# Substitutions in an antibody Fv against a bacterial SnoaL-like protein

The starting design is an antibody Fv that sits across a helix end and a neighbouring strand of its target, a bacterial SnoaL-like domain-containing protein.

Target sequence: MSVETVAKRLVALCREGKYEEAQKELYSKDAESIEPDGLPPGALGNVKGLDAIFEKGKKFQESIEQVHGGEISDPIVAGNWFSCIMTLDVTMKQYGRVNMSEVCVYHVNKDGKIDKEQFFYDVG

Starting design: VH: QVQLQESGPGLVKPSQTLSLTCSFSGFSDWNVFTAIGWIRQPSGKGLEWLAHIFWNDRKEYNPSLKSRLTISKDTSKNQVSLKITSVTAADTAVYFCAHVNNIIRAIDYWGQGTLVTVSS VL: DIQMTQSTSSLSASVGDRVTITCRASQSINNKLNWYQQKPGKAVKLLIYYASKLQSGVPSRFSGSGSGTDYTLTISSLQQEDFATYFCQQGYSNPFTFGQGTKLEIK

Co-folded model of the target and the binder:
Amino acid sequence: MSVETVAKRLVALCREGKYEEAQKELYSKDAESIEPDGLPPGALGNVKGLDAIFEKGKKFQESIEQVHGGEISDPIVAGNWFSCIMTLDVTMKQYGRVNMSEVCVYHVNKDGKIDKEQFFYDVG
Amino acid sequence: QVQLQESGPGLVKPSQTLSLTCSFSGFSDWNVFTAIGWIRQPSGKGLEWLAHIFWNDRKEYNPSLKSRLTISKDTSKNQVSLKITSVTAADTAVYFCAHVNNIIRAIDYWGQGTLVTVSS
Amino acid sequence: DIQMTQSTSSLSASVGDRVTITCRASQSINNKLNWYQQKPGKAVKLLIYYASKLQSGVPSRFSGSGSGTDYTLTISSLQQEDFATYFCQQGYSNPFTFGQGTKLEIK
Repeated sequence: MSVETVAKRLVALCREGKYEEAQKELYSKDAESIEPDGLPPGALGNVKGLDAIFEKGKKFQESIEQVHGGEISDPIVAGNWFSCIMTLDVTMKQYGRVNMSEVCVYHVNKDGKIDKEQFFYDVG
Repeated sequence: QVQLQESGPGLVKPSQTLSLTCSFSGFSDWNVFTAIGWIRQPSGKGLEWLAHIFWNDRKEYNPSLKSRLTISKDTSKNQVSLKITSVTAADTAVYFCAHVNNIIRAIDYWGQGTLVTVSS
Repeated sequence: DIQMTQSTSSLSASVGDRVTITCRASQSINNKLNWYQQKPGKAVKLLIYYASKLQSGVPSRFSGSGSGTDYTLTISSLQQEDFATYFCQQGYSNPFTFGQGTKLEIK
């Protein structure tokens, strides 16, 4: 698949709440997931490998009390990279209601699979 | 493929309790973004949201009907149930099971609906 | 509750026509506006979400626009399969509320 096709497919699945399905369909087994520096203790950090990415996603969902809504932008593509903005209005079990907003950046390898996801957001 | 199938009694007498069941499939993860619920449509009228239930058993009800509604789930059977007490002719409607996407705040999949008639 | 109003209950059109259906919210709903298609004997289908985004599998002749309180569904060139009832719905706050519907009939 082209980078444009991968990007559109990822965003479509994420808008449906199908994050694990997106990872199963679109990610390489050795994909990396990178968070910002300076996260507070207990926060989900960097992982490598698709199974570890699944587990990080599950732990993130377990930290949520309630989703109030969100928005995922159309992707922007440059070469083998694409990005989107993801927002989520959410009540967290530990932090109460917050509006999360992040730039999500993805790399697509020669086999047309995502091998890197990197998230950019303000750390507190 | 998400699939939703409503099951209901067809005919219910006034003052009785209406019980509906939604069986669902093609839904591999019941996650924080997902609710399953009920919407109804009286003949020739608009749609009315009734209730939905989340994976963690959190429930939301239409305030105008809350005193008569009970929603519950049975995850071992992939079923969501709705009860409406003390029914009247005003409860005659087609009842739809609804898969709610709570990111986009929309009903992204609907069942075909089941008609319930309240008549003496 | 946020009231959703579709001022036109029925509308006649021919295959090939451009059709516009409107929806008004009783307060601003921050583009949390969805459009659905209902046909007899078929499951209701989500067409548009976020006021303007096309649901997967929906033909590109469908489009949505609007902001604040005023929203529009447009069918650019009406096809035989598009004769149906169309509902708007706000997802901004509970309870979810729907417009009364606009029935699109063959002229």

Binder residues are marked HC (heavy chain) or LC (light chain) and numbered sequentially along each chain; unmarked residues are the target's. HC Val32 and HC Phe33 cover a largely hydrophobic patch around Tyr19, Gln61, Ile64 and Val67. CDR-H2 meets Gln66, CDR-H3 follows the strand from Val67 to Gly70, and the light chain reaches Arg15, Gly70, Glu71 and Asp74.

All structures and effects on binding are computed, not measured. Each design is built on the best so far, the incumbent, and its substitutions carry forward only if it ranks higher.

## LC Ser56Tyr

LC Ser56Tyr leaves predicted binding essentially unchanged. Neither side chain makes a lasting target contact from this CDR-L2 position, so the serine stays.

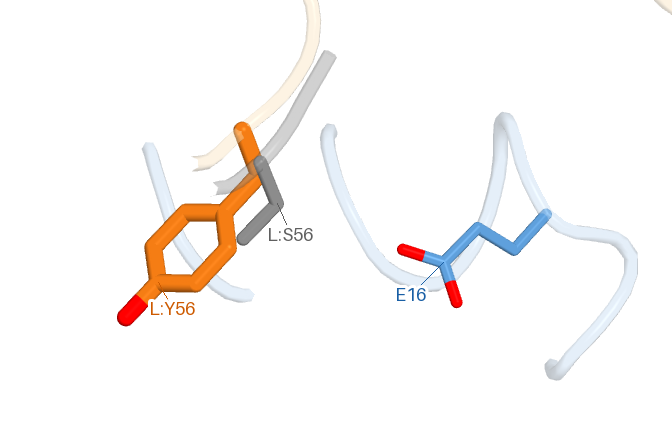
LC Ser56Tyr with Glu16, showing the old side chain in gray, the new in orange and the target in blue. The close-ups each come from a single predicted structure, whose polar contacts are dashed; the description keeps to bonds found in a majority of the models.

## LC Tyr50Val

LC Tyr50Val is predicted to weaken binding. This CDR-L2 tyrosine lies against Glu71 and hydrogen-bonds to the backbone of Gly70 and Glu71. Valine, short and nonpolar, keeps none of that, and the hydrogen bond from LC Tyr49 to Arg15 also goes.

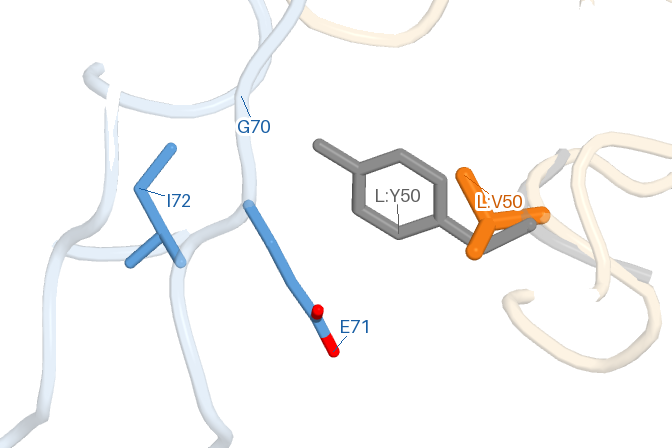
LC Tyr50Val with Gly70, Glu71 and Ile72.

## HC Phe33Asp

With HC Phe33Asp, predicted binding is far weaker. The CDR-H1 ring nestles among Gly17, Tyr19, Gln61, Val67 and Leu88, whereas the aspartate design cannot be placed reliably. Burying a carboxylate in such nonpolar surroundings is probably too costly.

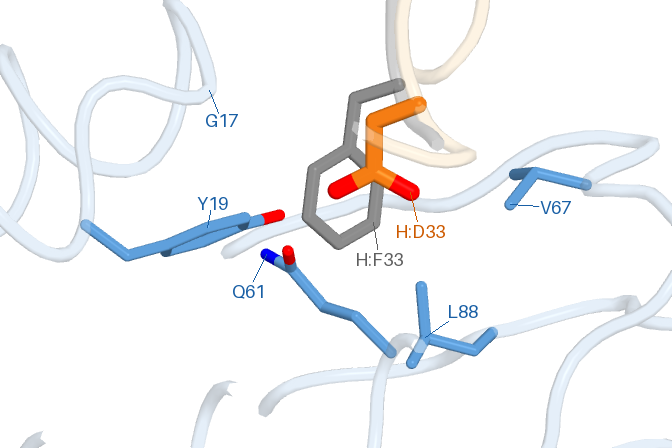
HC Phe33Asp with Gly17, Tyr19, Gln61, Val67 and Leu88.

## HC Ile103Ser

HC Ile103Ser, in CDR-H3, ranks lower. The main-chain hydrogen bond with Gly70 survives, but the packing against Tyr19 and Gly70 disappears, as do some neighbouring contacts. New hydrogen bonds elsewhere, to Lys18 and the Glu16 backbone, apparently cannot compensate.

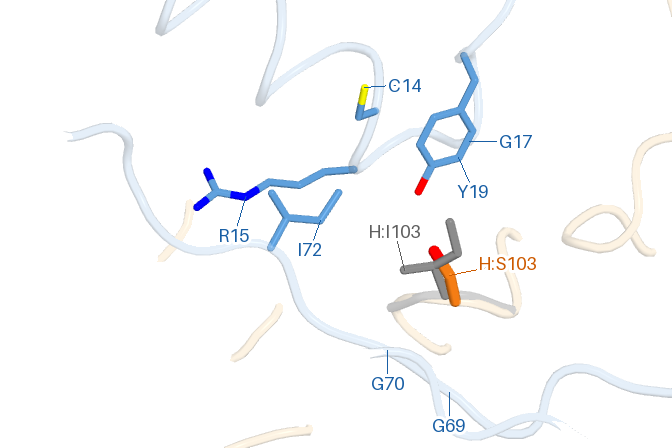
HC Ile103Ser with target residues including Tyr19, Gly69 and Gly70.

## LC Tyr50Phe

LC Tyr50Phe greatly reduces predicted binding. Only the hydroxyl is removed, yet no dependable binding mode remains, suggesting that its hydrogen bonding to the strand backbone matters. The contacts do not explain why phenylalanine fares worse than valine.

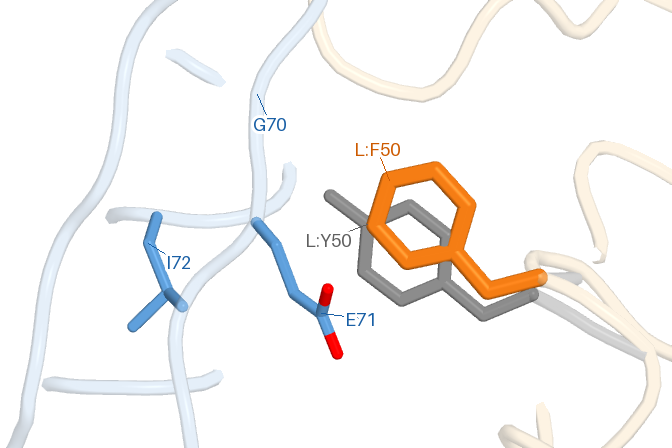
LC Tyr50Phe laid onto the incumbent's pose, with Gly70, Glu71 and Ile72.

## HC Asn31Thr and LC Lys53Ser

Together, HC Asn31Thr and LC Lys53Ser rank far lower. In CDR-H1, threonine gives up the hydrogen bond to the Gly17 backbone and only grazes Gln61. In CDR-L2, serine removes a positive charge near Arg15 but also the salt bridge to Asp74. The Fv shifts, and neither substitution can be blamed alone.

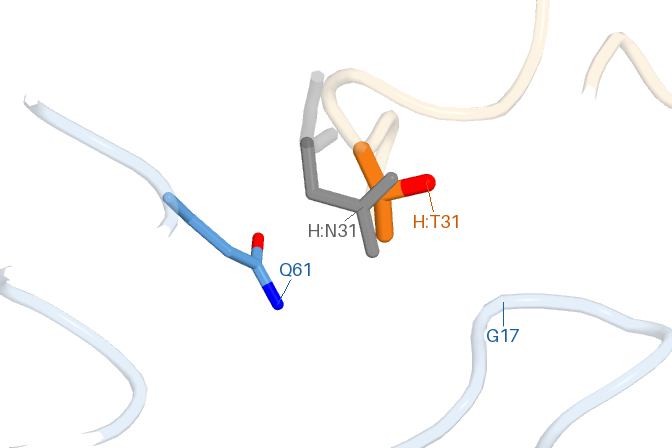
HC Asn31Thr with Gly17 and Gln61.

## HC Asn102Met and HC Arg105Tyr

With HC Asn102Met and HC Arg105Tyr, both in CDR-H3, predicted binding is reduced. Methionine trades a hydrogen bond to the Val67 backbone for packing against that residue. Tyrosine rests on His68 where arginine lay over Gly69, and LC Tyr49 stops packing against Arg15. The two effects cannot be separated.

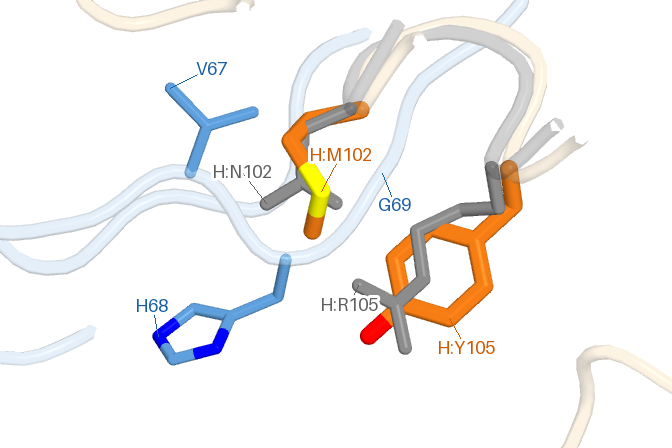
HC Asn102Met and HC Arg105Tyr with Val67, His68 and Gly69.

## HC Ile103Ala

HC Ile103Ala is predicted to weaken binding sharply, leaving the Fv's placement uncertain. Like the serine result, this suggests that isoleucine's bulk against Tyr19 and Gly70 is valuable, although size alone does not explain the steeper drop.

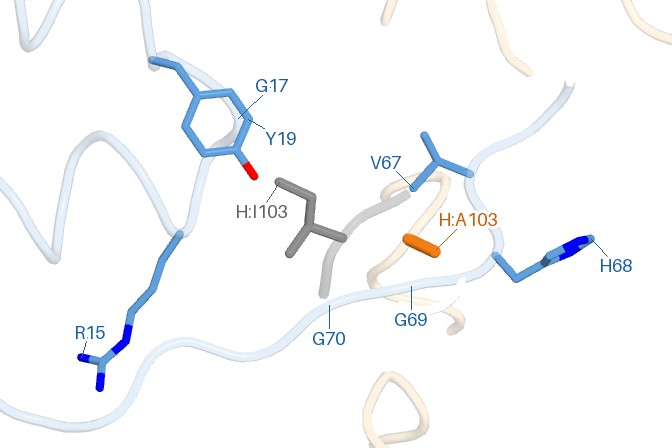
HC Ile103Ala with target residues including Tyr19, Val67 and Gly70.

## HC Val32Thr

HC Val32Thr ranks lower. This CDR-H1 valine touches Gln61, Ile64 and Val67; threonine keeps only Ile64, and HC Phe33 loses Leu88. The shapes are similar, so the likely problem is a hydroxyl on a hydrophobic surface.

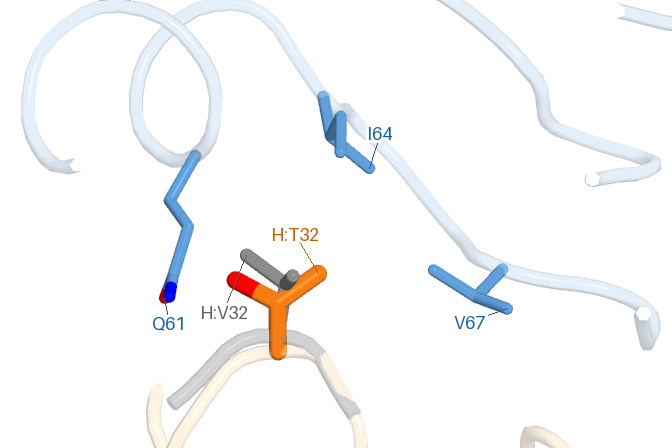
HC Val32Thr with Gln61, Ile64 and Val67.

## HC Asn56Arg and LC Tyr50Thr

Combining HC Asn56Arg with LC Tyr50Thr makes predicted binding much weaker. The CDR-H2 asparagine only brushes Glu65, while the tyrosine holds the strand backbone. No trustworthy complex emerges after the change. Losing the tyrosine could account for this, but the arginine may contribute.

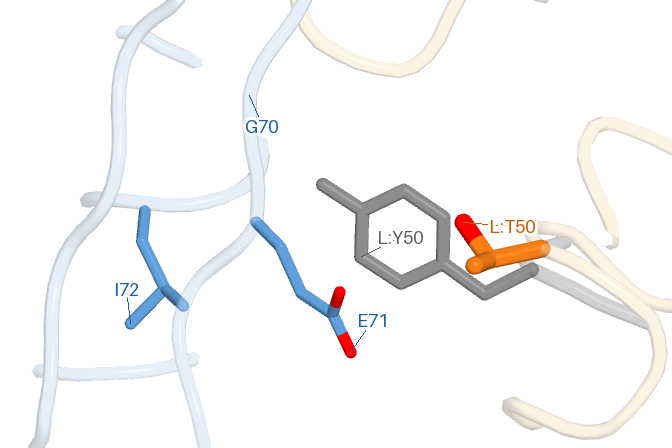
LC Tyr50Thr laid onto the incumbent's pose, with Gly70, Glu71 and Ile72.

## HC Arg58Val

HC Arg58Val improves predicted binding and becomes the incumbent. This CDR-H2 position loses its hydrogen bond to Gln66 but still packs there. HC Phe33 gains contact with Ile64, while LC Tyr50 loses its bond to the Glu71 backbone. A compact valine may offer that Gln66 packing without the cost of ordering a long, charged side chain.

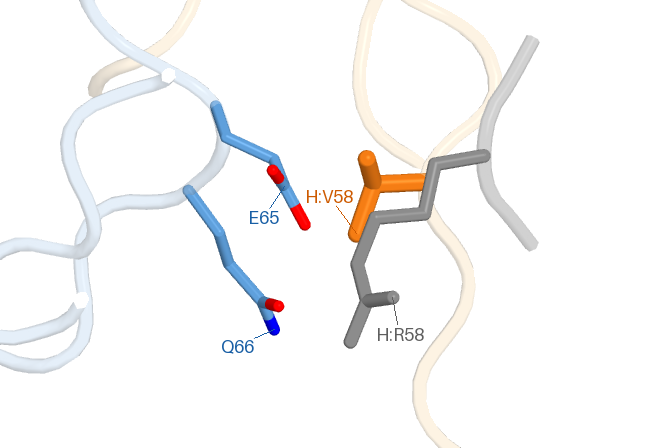
HC Arg58Val with Glu65 and Gln66.

## HC Val32Tyr and LC Tyr49Val

The design with HC Val32Tyr and LC Tyr49Val ranks far below the incumbent. The larger CDR-H1 residue meets Gln61 instead of Ile64, and the light-chain framework position loses its hydrogen bond and packing with Arg15. The Fv moves, and LC Lys32 loses a bond to the Gly70 backbone. Crowding, the lost hold on Arg15, or both could be responsible.

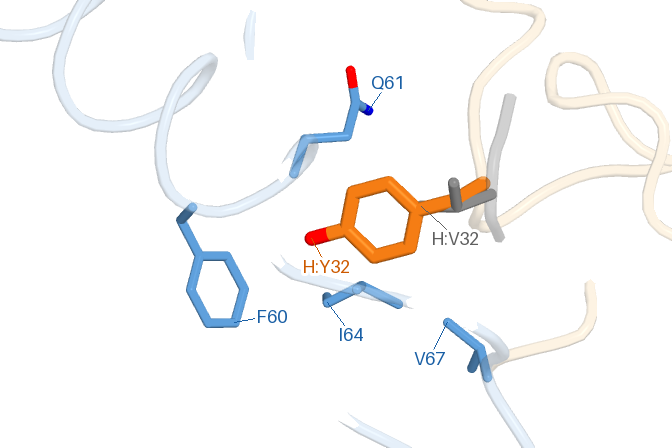
HC Val32Tyr with Phe60, Gln61, Ile64 and Val67.

## HC Arg105Gln

With HC Arg105Gln, predicted binding is weaker. Glutamine still covers Gly69 and adds a hydrogen bond to the His68 backbone, so the local contacts do not explain the result. Farther away, CDR-H1 packing rearranges and HC Asp29 approaches Glu21, a possible repulsion.

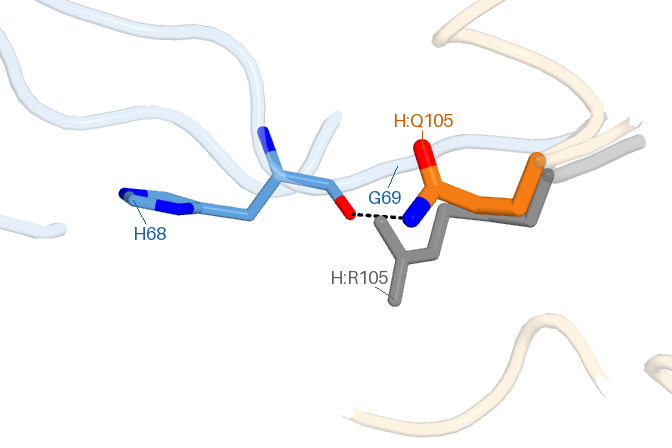
HC Arg105Gln with His68 and Gly69.

## HC Trp55Lys

HC Trp55Lys is predicted to strengthen binding and joins HC Arg58Val in the incumbent. Neither residue at this CDR-H2 position engages the target consistently. HC Val32 regains Val67 and HC Phe33 loses Ile64, small changes that leave the gain unexplained.

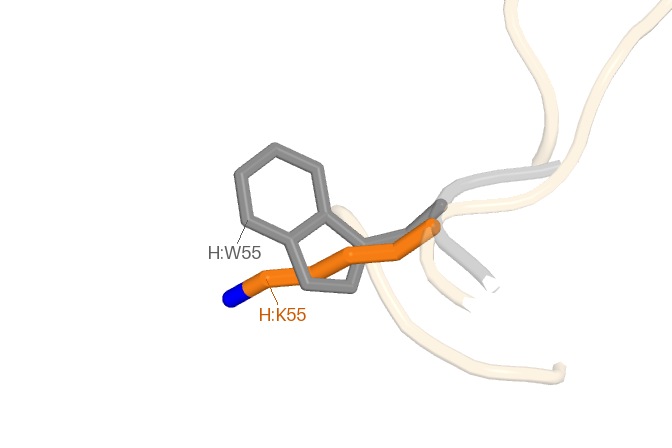
HC Trp55Lys, with no target residue close enough to draw.

## HC Phe54Ser and HC Asn102Leu

HC Phe54Ser with HC Asn102Leu ranks higher, and both are kept. In CDR-H2, serine drops the ring's glancing contact with Val67. In CDR-H3, leucine packs against Val67 instead of bonding to its backbone. HC Asn56 also gains a hydrogen bond to the Ile64 backbone. Removing the ring may make room for leucine, but neither substitution is tested alone, and methionine made similar contact in a lower-ranking design.

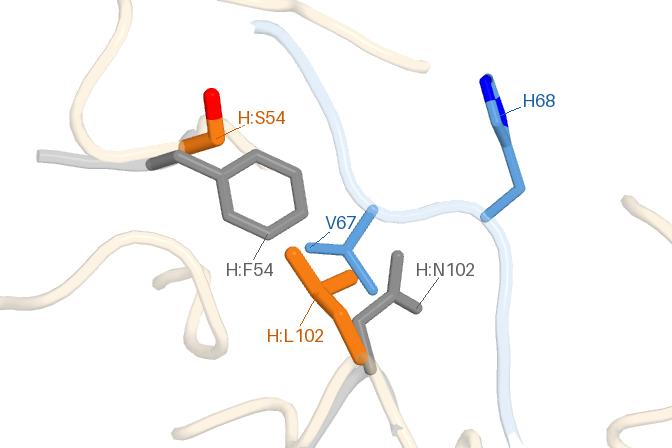
HC Asn102Leu and HC Phe54Ser with Val67 and His68.

## HC Phe54Ser, Trp55Lys, Arg58Val and Asn102Leu together

The best design carries these four heavy-chain substitutions. Its predicted binding is far stronger than the starting design's, and its interface is modelled with confidence.

Final design: VH: QVQLQESGPGLVKPSQTLSLTCSFSGFSDWNVFTAIGWIRQPSGKGLEWLAHISKNDVKEYNPSLKSRLTISKDTSKNQVSLKITSVTAADTAVYFCAHVNLIIRAIDYWGQGTLVTVSS VL: DIQMTQSTSSLSASVGDRVTITCRASQSINNKLNWYQQKPGKAVKLLIYYASKLQSGVPSRFSGSGSGTDYTLTISSLQQEDFATYFCQQGYSNPFTFGQGTKLEIK

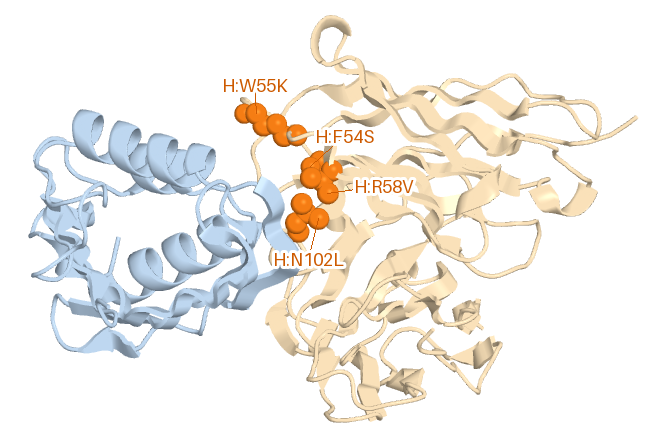
The whole final complex, with the target pale blue, the binder pale orange and side chains that differ from the start as orange spheres.

## What this target wants

The predictions favor nonpolar side chains over the patch around Tyr19, Ile64 and Val67: a compact HC Val32, an aromatic HC Phe33 and a bulky HC Ile103. HC Leu102 extends that cover in the company of HC Ser54. Beside Gln66, valine is preferred to arginine at HC 58, and lysine outranks tryptophan at HC 55 without direct contact.

Around this core, the favored design hydrogen-bonds to target backbone: LC Tyr50 and the HC Ile103 main chain to Gly70, HC Asn31 to Gly17, HC Asn101 to Arg15, and HC Asn56 to Ile64 and Glu65. It keeps HC Arg105 over Gly69 and LC Tyr49 against Arg15, with salt bridges from LC Lys32 to Glu71 and LC Lys53 to Asp74.

The predictions disfavor polar replacements at HC 32 or 33, shrinking HC Ile103, replacing HC Arg105 and losing the LC Tyr50 hydroxyl. An extra hydrogen bond does not by itself mean stronger predicted binding.